Designing a helical binder against an ESAT-6-like protein

The binder covers a long, mostly helical surface of an ESAT-6-like protein from Actinomycetes, where leucines, methionines and alanines lie among charged residues and a loop contributes a tryptophan. All structures and outcomes here are computed predictions about that interface, not measurements.

Target: MADLYVDEGELQSLSSTLSQRVDHMEAIIDNVPMTSAYLANNWEGEAARAAFNRMRMTEEALRETAEALSRARQLLDEAIRTYEETEQTVSSLWSL

Starting binder: DEEEEEEEILEELREAHRKFLKKKATVQRMLEKLADGASPEAVREFIKALDELSELLEEIQSLLERLARLARRRRRRRRRR

This is the structural model for those sequences.
């Protein structure tokens, strides 16, 4: 009924999944500005300029997102490492 | 009708951008909660939010590619009689 403990195997699986999602997002994030710049240089008119301006603001948000994803990956990796080190330390104490 | 297609794509792009910015704000708030503790439940919810954000980015990219194809067709057709 109550699941009171952190499952290290589950956290490692989630970390792998998170890393895959971060890599996927970073690839998309790199593509959007390139396509947007193509449009800005090859598409005429007021509508094109309005679209380009919106995309510039989106590009800033994309970079902020990429930085947040990198931090999330780091936080989860550190949490897993701390768990592993704690378990190893306890095992070493029993050996004394 | 390229003008109608263009207008439709631009409207969809505006909506996708709005949704992206809203979802990005949600994702950043969830990241702050992960910094306070990375329980499996919190991580699963964060990953789900990332998947939703990724879908919005893929939609934006697809819309931009449609606009690029339309722009290329217009340039070829400007060779007129």

The binder has two helices, joined by a loop around position 38. Edited residues are always the binder's, and the residues they touch are the target's. Each variant is built on and compared with the incumbent, the best design so far.

Q: One variant has alanine in place of Leu34, asparagine in place of Gln61 and Leu67, and valine in place of Arg75. Gln61 hydrogen-bonds to target Thr35, Leu67 rests on Leu39 and Trp43, and the others hardly reach the target. Is tighter binding predicted?

A: No, far weaker. The binder cannot be placed reliably, so its new contacts are unknown. Shortening Gln61 and making position 67 polar may remove two anchors.

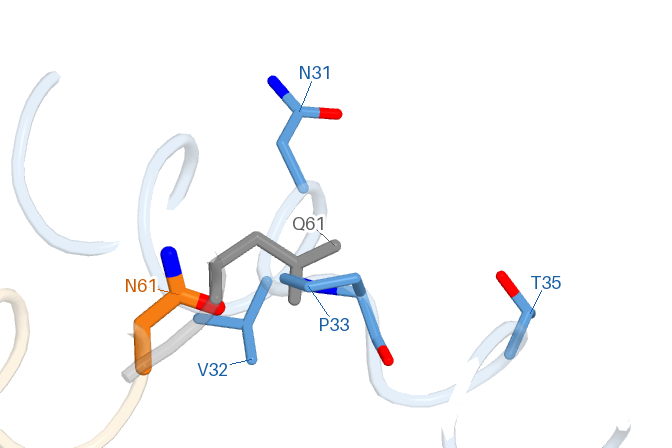
Asparagine in place of Gln61 near target Asn31, Val32 and Thr35, with the old side chain gray, the new orange and the target blue. Dashes in these pictures mark polar contacts in a single prediction; the discussion ignores those that don't recur across predictions.

Q: Would valine in place of His17, phenylalanine in place of Leu21, methionine in place of Phe46 and lysine in place of Arg75 improve on the incumbent? His17 meets target Arg54, Phe46 meets Leu18 and Ala72, and the others only graze the surface.

A: No, a predicted setback. Phe21 gains Thr58 and Ala61, Val17 keeps Arg54, and Lys75 hydrogen-bonds to Asn42. But Met46 holds nothing consistently, and losing the ring between two target helices may outweigh the gains.

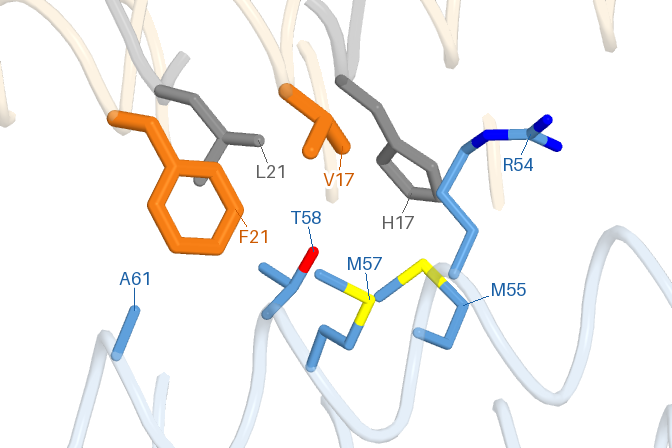
Valine in place of His17 and phenylalanine in place of Leu21, near target Arg54, Thr58 and Ala61.

Q: What do valine in place of His17, methionine in place of Ser54 and aspartate in place of Leu64 do to binding? His17 touches target Arg54, Ser54 hydrogen-bonds to His24, and Leu64 lies against Thr35, Leu39 and Met55.

A: They are predicted to impair it. Met54 spreads over Arg21, His24 and Met25 without the hydrogen bond, and Asp64 keeps only Thr35. A charge probably suits this greasy patch poorly.

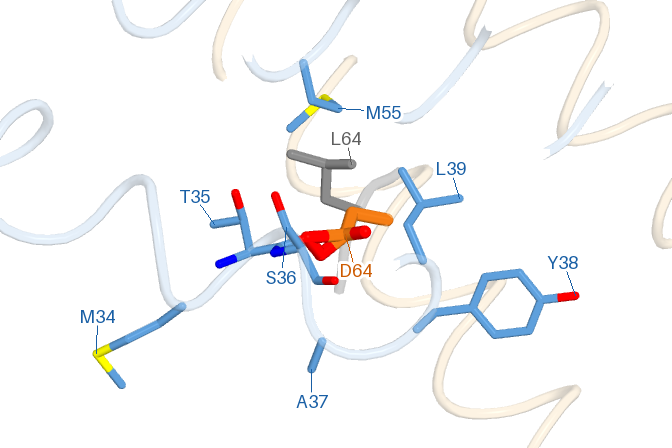
Aspartate in place of Leu64, near target Thr35, Leu39 and Met55.

Q: Would glycine in place of Glu6, arginine in place of His17 and valine in place of Pro40 raise or lower expected binding? The originals touch target Trp43, Arg54 and Glu10, respectively.

A: Lower it, most likely. Arg17 hydrogen-bonds to Thr58 and the Arg54 backbone, and Val40 keeps Glu10. Gly6, however, gives up a hydrogen bond to Trp43 and may loosen the first helix.

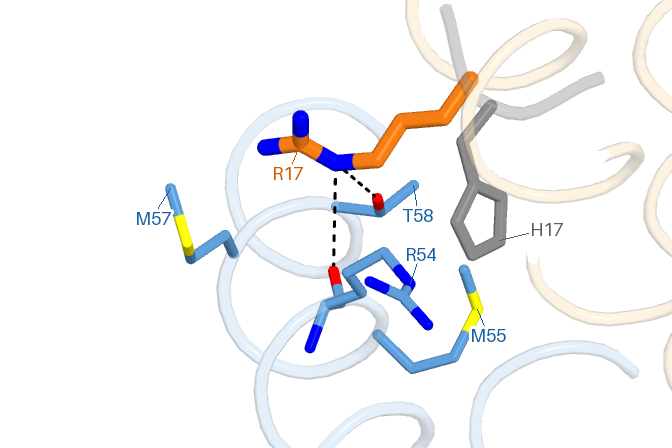
Arginine in place of His17, near target Arg54 and Thr58.

Q: Is a variant with tryptophan in place of Ile47 and Ile60, and glutamine in place of Asp51, predicted to bind more tightly? Ile47 nestles among target Leu14, Thr17 and Leu18, Ile60 touches Met55, and Asp51 forms a salt bridge with Arg21.

A: No, less tightly. Trp47 keeps only Thr17, Trp60 moves to Thr58 and Leu62, and neutral Gln51 loses the salt bridge. Neighboring leucine contacts also vanish, suggesting that Trp47 is too bulky.

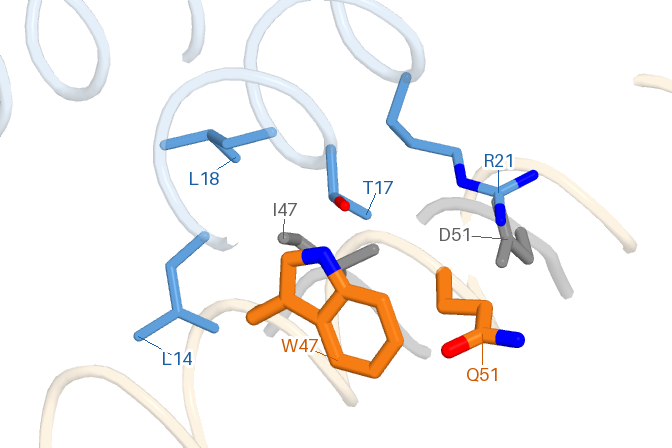
Tryptophan in place of Ile47 and glutamine in place of Asp51, near target Leu14, Thr17, Leu18 and Arg21.

Q: Would tyrosine in place of Lys24, valine in place of Ala68 and histidine in place of Arg72 improve on the incumbent? Lys24 touches target Ala61 and pairs with Glu64, while the other two lean on Tyr38.

A: Yes, a predicted improvement, and this becomes the incumbent. Tyr24 covers Ala61 and Glu64 and hydrogen-bonds to the latter, Val68 adds Leu39, and His72 hydrogen-bonds to Tyr38. More nonpolar coverage with polar partners still satisfied may explain the gain.

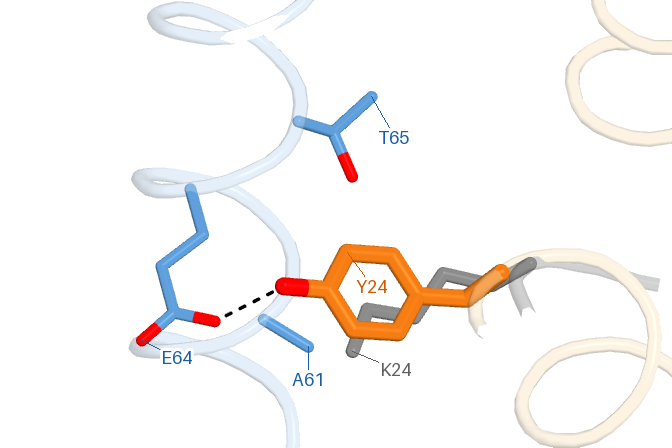
Tyrosine in place of Lys24, near target Ala61, Glu64 and Thr65.

Q: What do isoleucine in place of Ala35, leucine in place of Ala38 and arginine in place of Leu67 do to binding? The alanines make little or no contact, while Leu67 sits against target Leu39 and Trp43.

A: They greatly impair predicted binding. Ile35 reaches Leu75 and Leu38 reaches Leu76 and Ala79, but Arg67 loses Leu39. Charge in that nonpolar corner is a plausible cause.

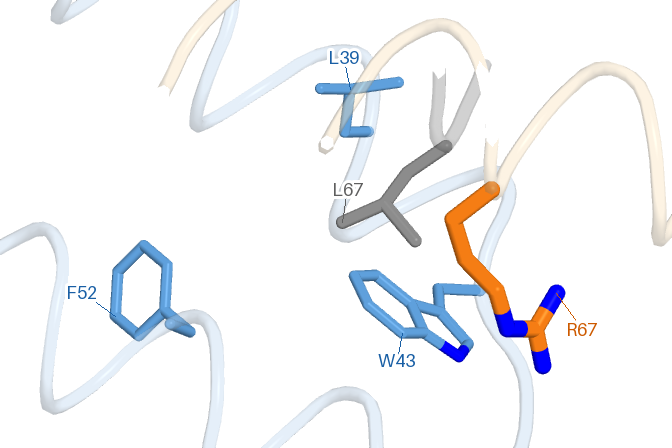
Arginine in place of Leu67, near target Leu39, Trp43 and Phe52.

Q: Would phenylalanine in place of Leu34, valine in place of Leu57, isoleucine in place of Val68 and glutamate in place of Arg74 raise or lower expected binding? Leu57 meets target Ile28, Ile29, Val32 and Leu62, Val68 meets Tyr38 and Leu39, and the others are peripheral.

A: Lower it sharply, most likely. Val57 touches just Met25 and Ile28, Ile68 trades Leu39 for Thr35, and the other two add little. The binder's Ile60 and Leu64 both lose Val32, so the second helix may sit less snugly.

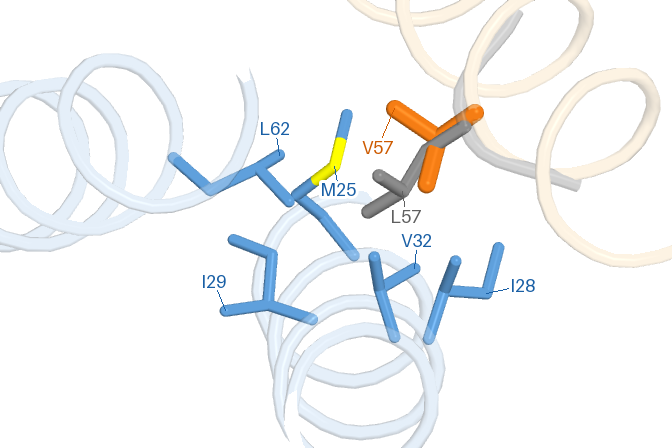
Valine in place of Leu57, near target Met25, Ile28, Val32 and Leu62.

Q: Is tighter binding predicted with glutamine in place of His17, glutamate in place of Leu31, tryptophan in place of Leu67 and phenylalanine in place of Val68? His17 spans target Arg54, Met55 and Thr58, Leu31 covers Ala68 and Ala72, and the other two share Leu39.

A: No, far weaker. Gln17 hydrogen-bonds to Arg54, Glu31 pairs with Arg71, Trp67 adds Ala48 and Ala51, and Phe68 keeps its partners. These gains do not explain the result, though the binder's Gln61 loses contacts, perhaps because the rings displace its helix.

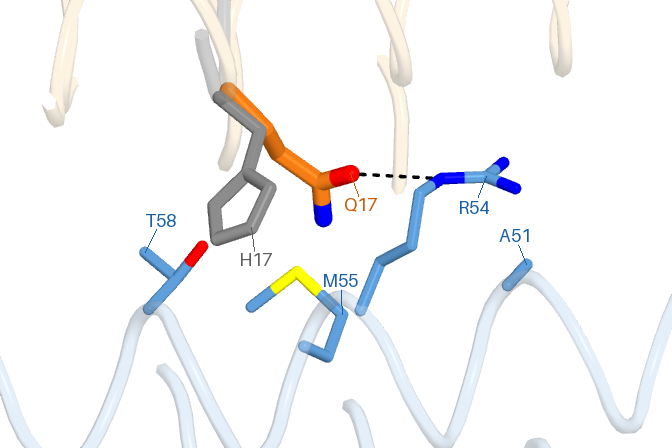
Glutamine in place of His17, near target Arg54, Met55 and Thr58.

Q: Would tyrosine in place of Arg14, tryptophan in place of Pro40 and Ile47, and leucine in place of Arg44 improve on the incumbent? Arg14 sits near like-charged target Arg54, Pro40 touches Leu11, Arg44 pairs with Glu10, and Ile47 meets Leu14, Thr17 and Leu18.

A: No, a large predicted setback. Tyr14 lies against Arg54 and Trp40 gains Val6 and Leu14, but Leu44 loses the salt bridge and Trp47 loses Leu14. The missing charge pair and crowding are both plausible causes.

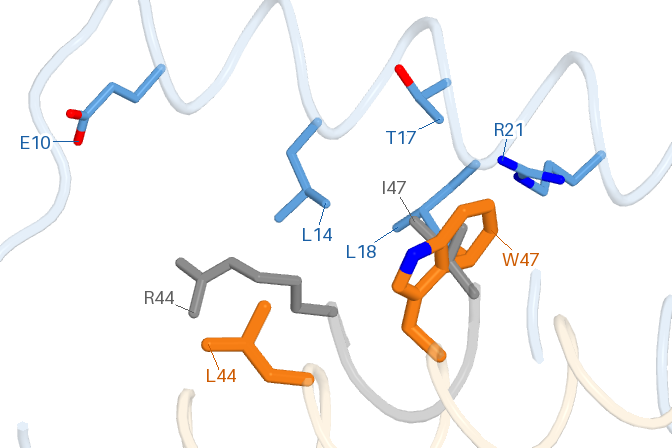
Tryptophan in place of Ile47 and leucine in place of Arg44, near target Glu10, Leu14, Thr17 and Leu18.

Q: What do arginine in place of Glu11, phenylalanine in place of Val27 and valine in place of Pro40 do to binding? Of the originals, only Pro40 has a consistent partner, target Leu11.

A: They enhance predicted binding, giving a new incumbent. Arg11 stays free, Phe27 reaches Thr65 and Ala68, and Val40 meets Glu10 and Leu14. The ring plausibly fills a gap that valine could not span, though no edit is tested alone.

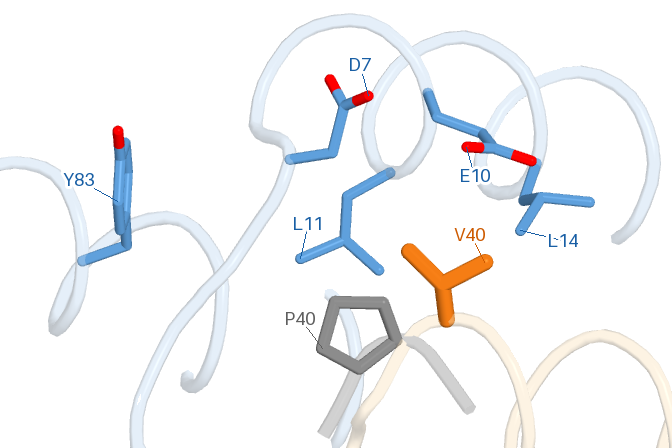
Valine in place of Pro40, near target Glu10, Leu11 and Leu14.

Q: Would leucine in place of Tyr24, isoleucine in place of Ala35 and methionine in place of Glu58 raise or lower expected binding? Tyr24 hydrogen-bonds to target Glu64, Glu58 does so to His24, and Ala35 brushes Arg71 and Leu75.

A: Lower it, most likely. Leu24 touches Ala61 and Thr65, Ile35 touches Leu75, and Met58 keeps Ile28. Both hydrogen bonds disappear, and the added nonpolar contact apparently fails to compensate.

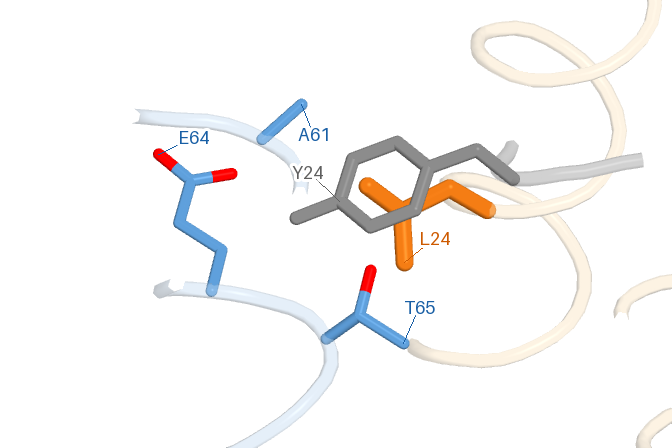
Leucine in place of Tyr24, near target Ala61, Glu64 and Thr65.

Q: Is tighter binding predicted with arginine in place of Leu13, proline in place of Phe27 and glutamine in place of Glu58? Leu13 touches target Met55, Phe27 covers Thr65 and Ala68, and Glu58 meets His24 and Ile28.

A: No, weaker. Gln58 keeps both partners, but Arg13 approaches the positive Arg54 and Pro27 only skims Ala68. Repulsion and a proline within a helix are both likely costs.

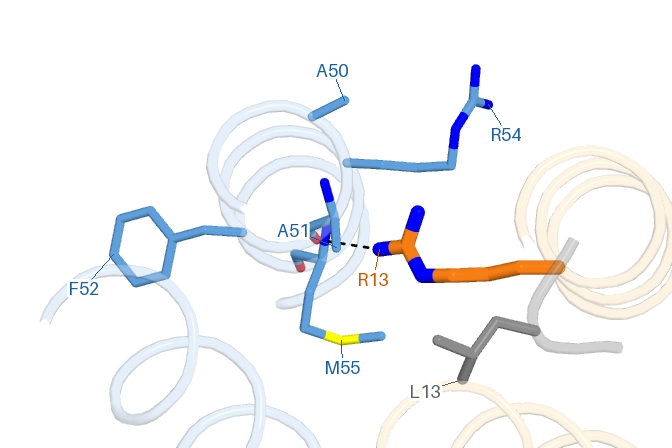
Arginine in place of Leu13, near target Ala51, Arg54 and Met55.

Q: Would proline in place of Leu10 and arginine in place of Leu13 and Leu53 improve on the incumbent? Leu13 touches target Met55, Leu10 grazes Ala48, and Leu53 grazes Met25 and Thr65.

A: No, a predicted setback. Arg53 hydrogen-bonds to Thr65, but Arg13 again faces Arg54. Pro10 has no lasting partner and may distort the first helix, whose Glu6 loses packing with Trp43.

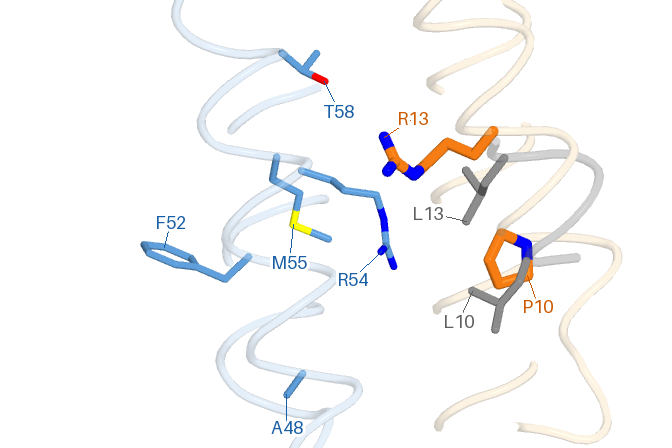
Arginine in place of Leu13 and proline in place of Leu10, near target Ala48, Arg54 and Met55.

Q: What do valine in place of Leu34, glutamine in place of Ile47 and isoleucine in place of Leu64 do to binding? Leu34 touches target Ala72, Ile47 meets Leu14, Thr17 and Leu18, and Leu64 meets Val32, Thr35 and Leu39.

A: They severely impair predicted binding. The binder shifts, Val34 disengages, Gln47 keeps only Leu14, and Ile64 merely brushes Val32 and Met55. Side-chain shape probably matters here alongside greasiness.

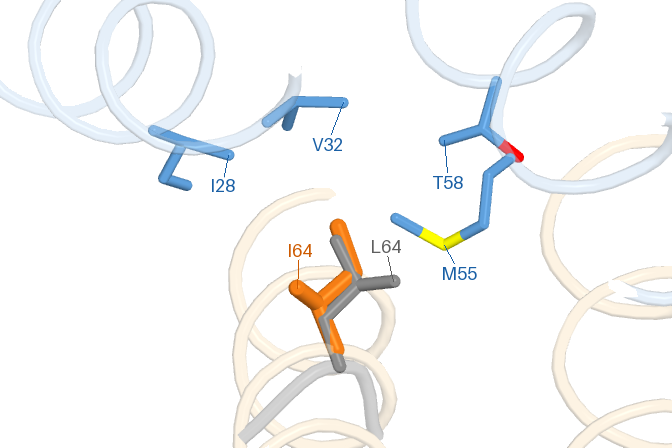
Isoleucine in place of Leu64 near target Val32 and Met55, with the old binder overlaid on the new pose.

Q: Would phenylalanine in place of Leu10 and Leu21, alanine in place of Leu57 and glutamine in place of Glu58 raise or lower expected binding? Leu10 and Leu21 make little or no contact, Leu57 meets target Met25, Ile28, Val32 and Leu62, and Glu58 hydrogen-bonds to His24.

A: Raise it, most likely, so this becomes the incumbent. Phe10 reaches Trp43, Ala48 and Ala51, and Phe21 covers Met57, Thr58 and Ala61. Ala57 keeps only Met25 and Gln58 only Ile28, so the two rings may outweigh those losses.

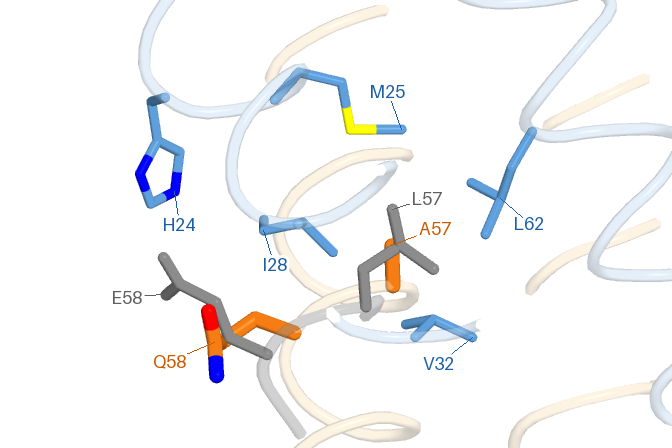
Alanine in place of Leu57 and glutamine in place of Glu58, near target His24, Met25 and Ile28.

Q: Is tighter binding predicted with methionine in place of Phe10, leucine in place of Val40, valine in place of Ile47 and lysine in place of Arg74? Phe10 meets target Trp43, Ala48 and Ala51, Val40 meets Asp7, Glu10 and Leu11, Ile47 meets Leu14, Thr17 and Leu18, and Arg74 brushes Trp43.

A: No, far weaker. Met10 keeps only Ala51, Val47 keeps only Leu18, Leu40 loses Asp7, and Lys74 changes little. Thinner packing at both ends of the interface is the likely reason.

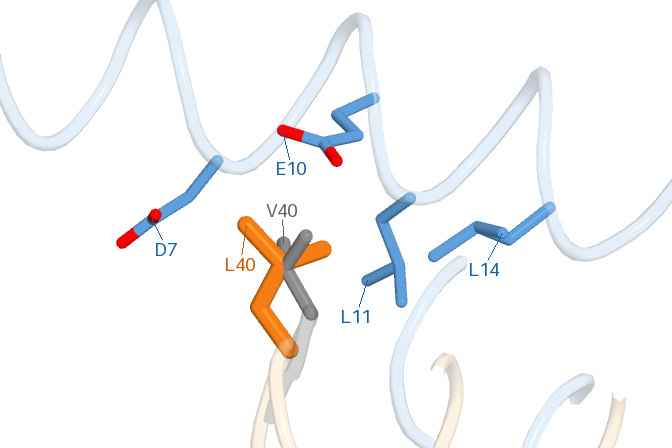
Leucine in place of Val40, near target Asp7, Glu10 and Leu11.

The best design is therefore the last incumbent, carrying Phe10, Arg11, Phe21, Tyr24, Phe27, Val40, Ala57, Gln58, Val68 and His72. It is predicted to bind far better than the start, with a confidently modelled interface.

Final binder: DEEEEEEEIFRELREAHRKFFKKYATFQRMLEKLADGASVEAVREFIKALDELSELAQEIQSLLERLVRLAHRRRRRRRRR

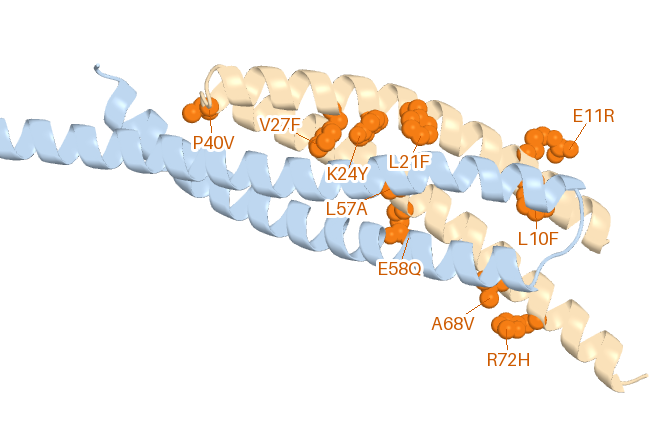
The final complex, with the target pale blue, the binder pale orange and side chains that differ from the start as orange spheres.

What does this target want? The predictions favor aromatic rings along the binder's first helix, at positions 10, 20, 21, 24 and 27, lying over a target stretch rich in small alanines and threonines. On the second helix they favor keeping Phe46 and Ile47 against the target's leucines, and Leu64 and Leu67 beside target Leu39, while position 57 can be small. Polar partners frame this core: binder Tyr24, Arg44, Asp51 and Gln61 meet target Glu64, Glu10, Arg21 and Thr35, respectively.

They disfavor proline within the first helix, arginine at 13 near target Arg54, charge at 64 or 67, and larger, smaller or polar replacements for Ile47. Because edits always come in groups, each single-position preference remains an inference.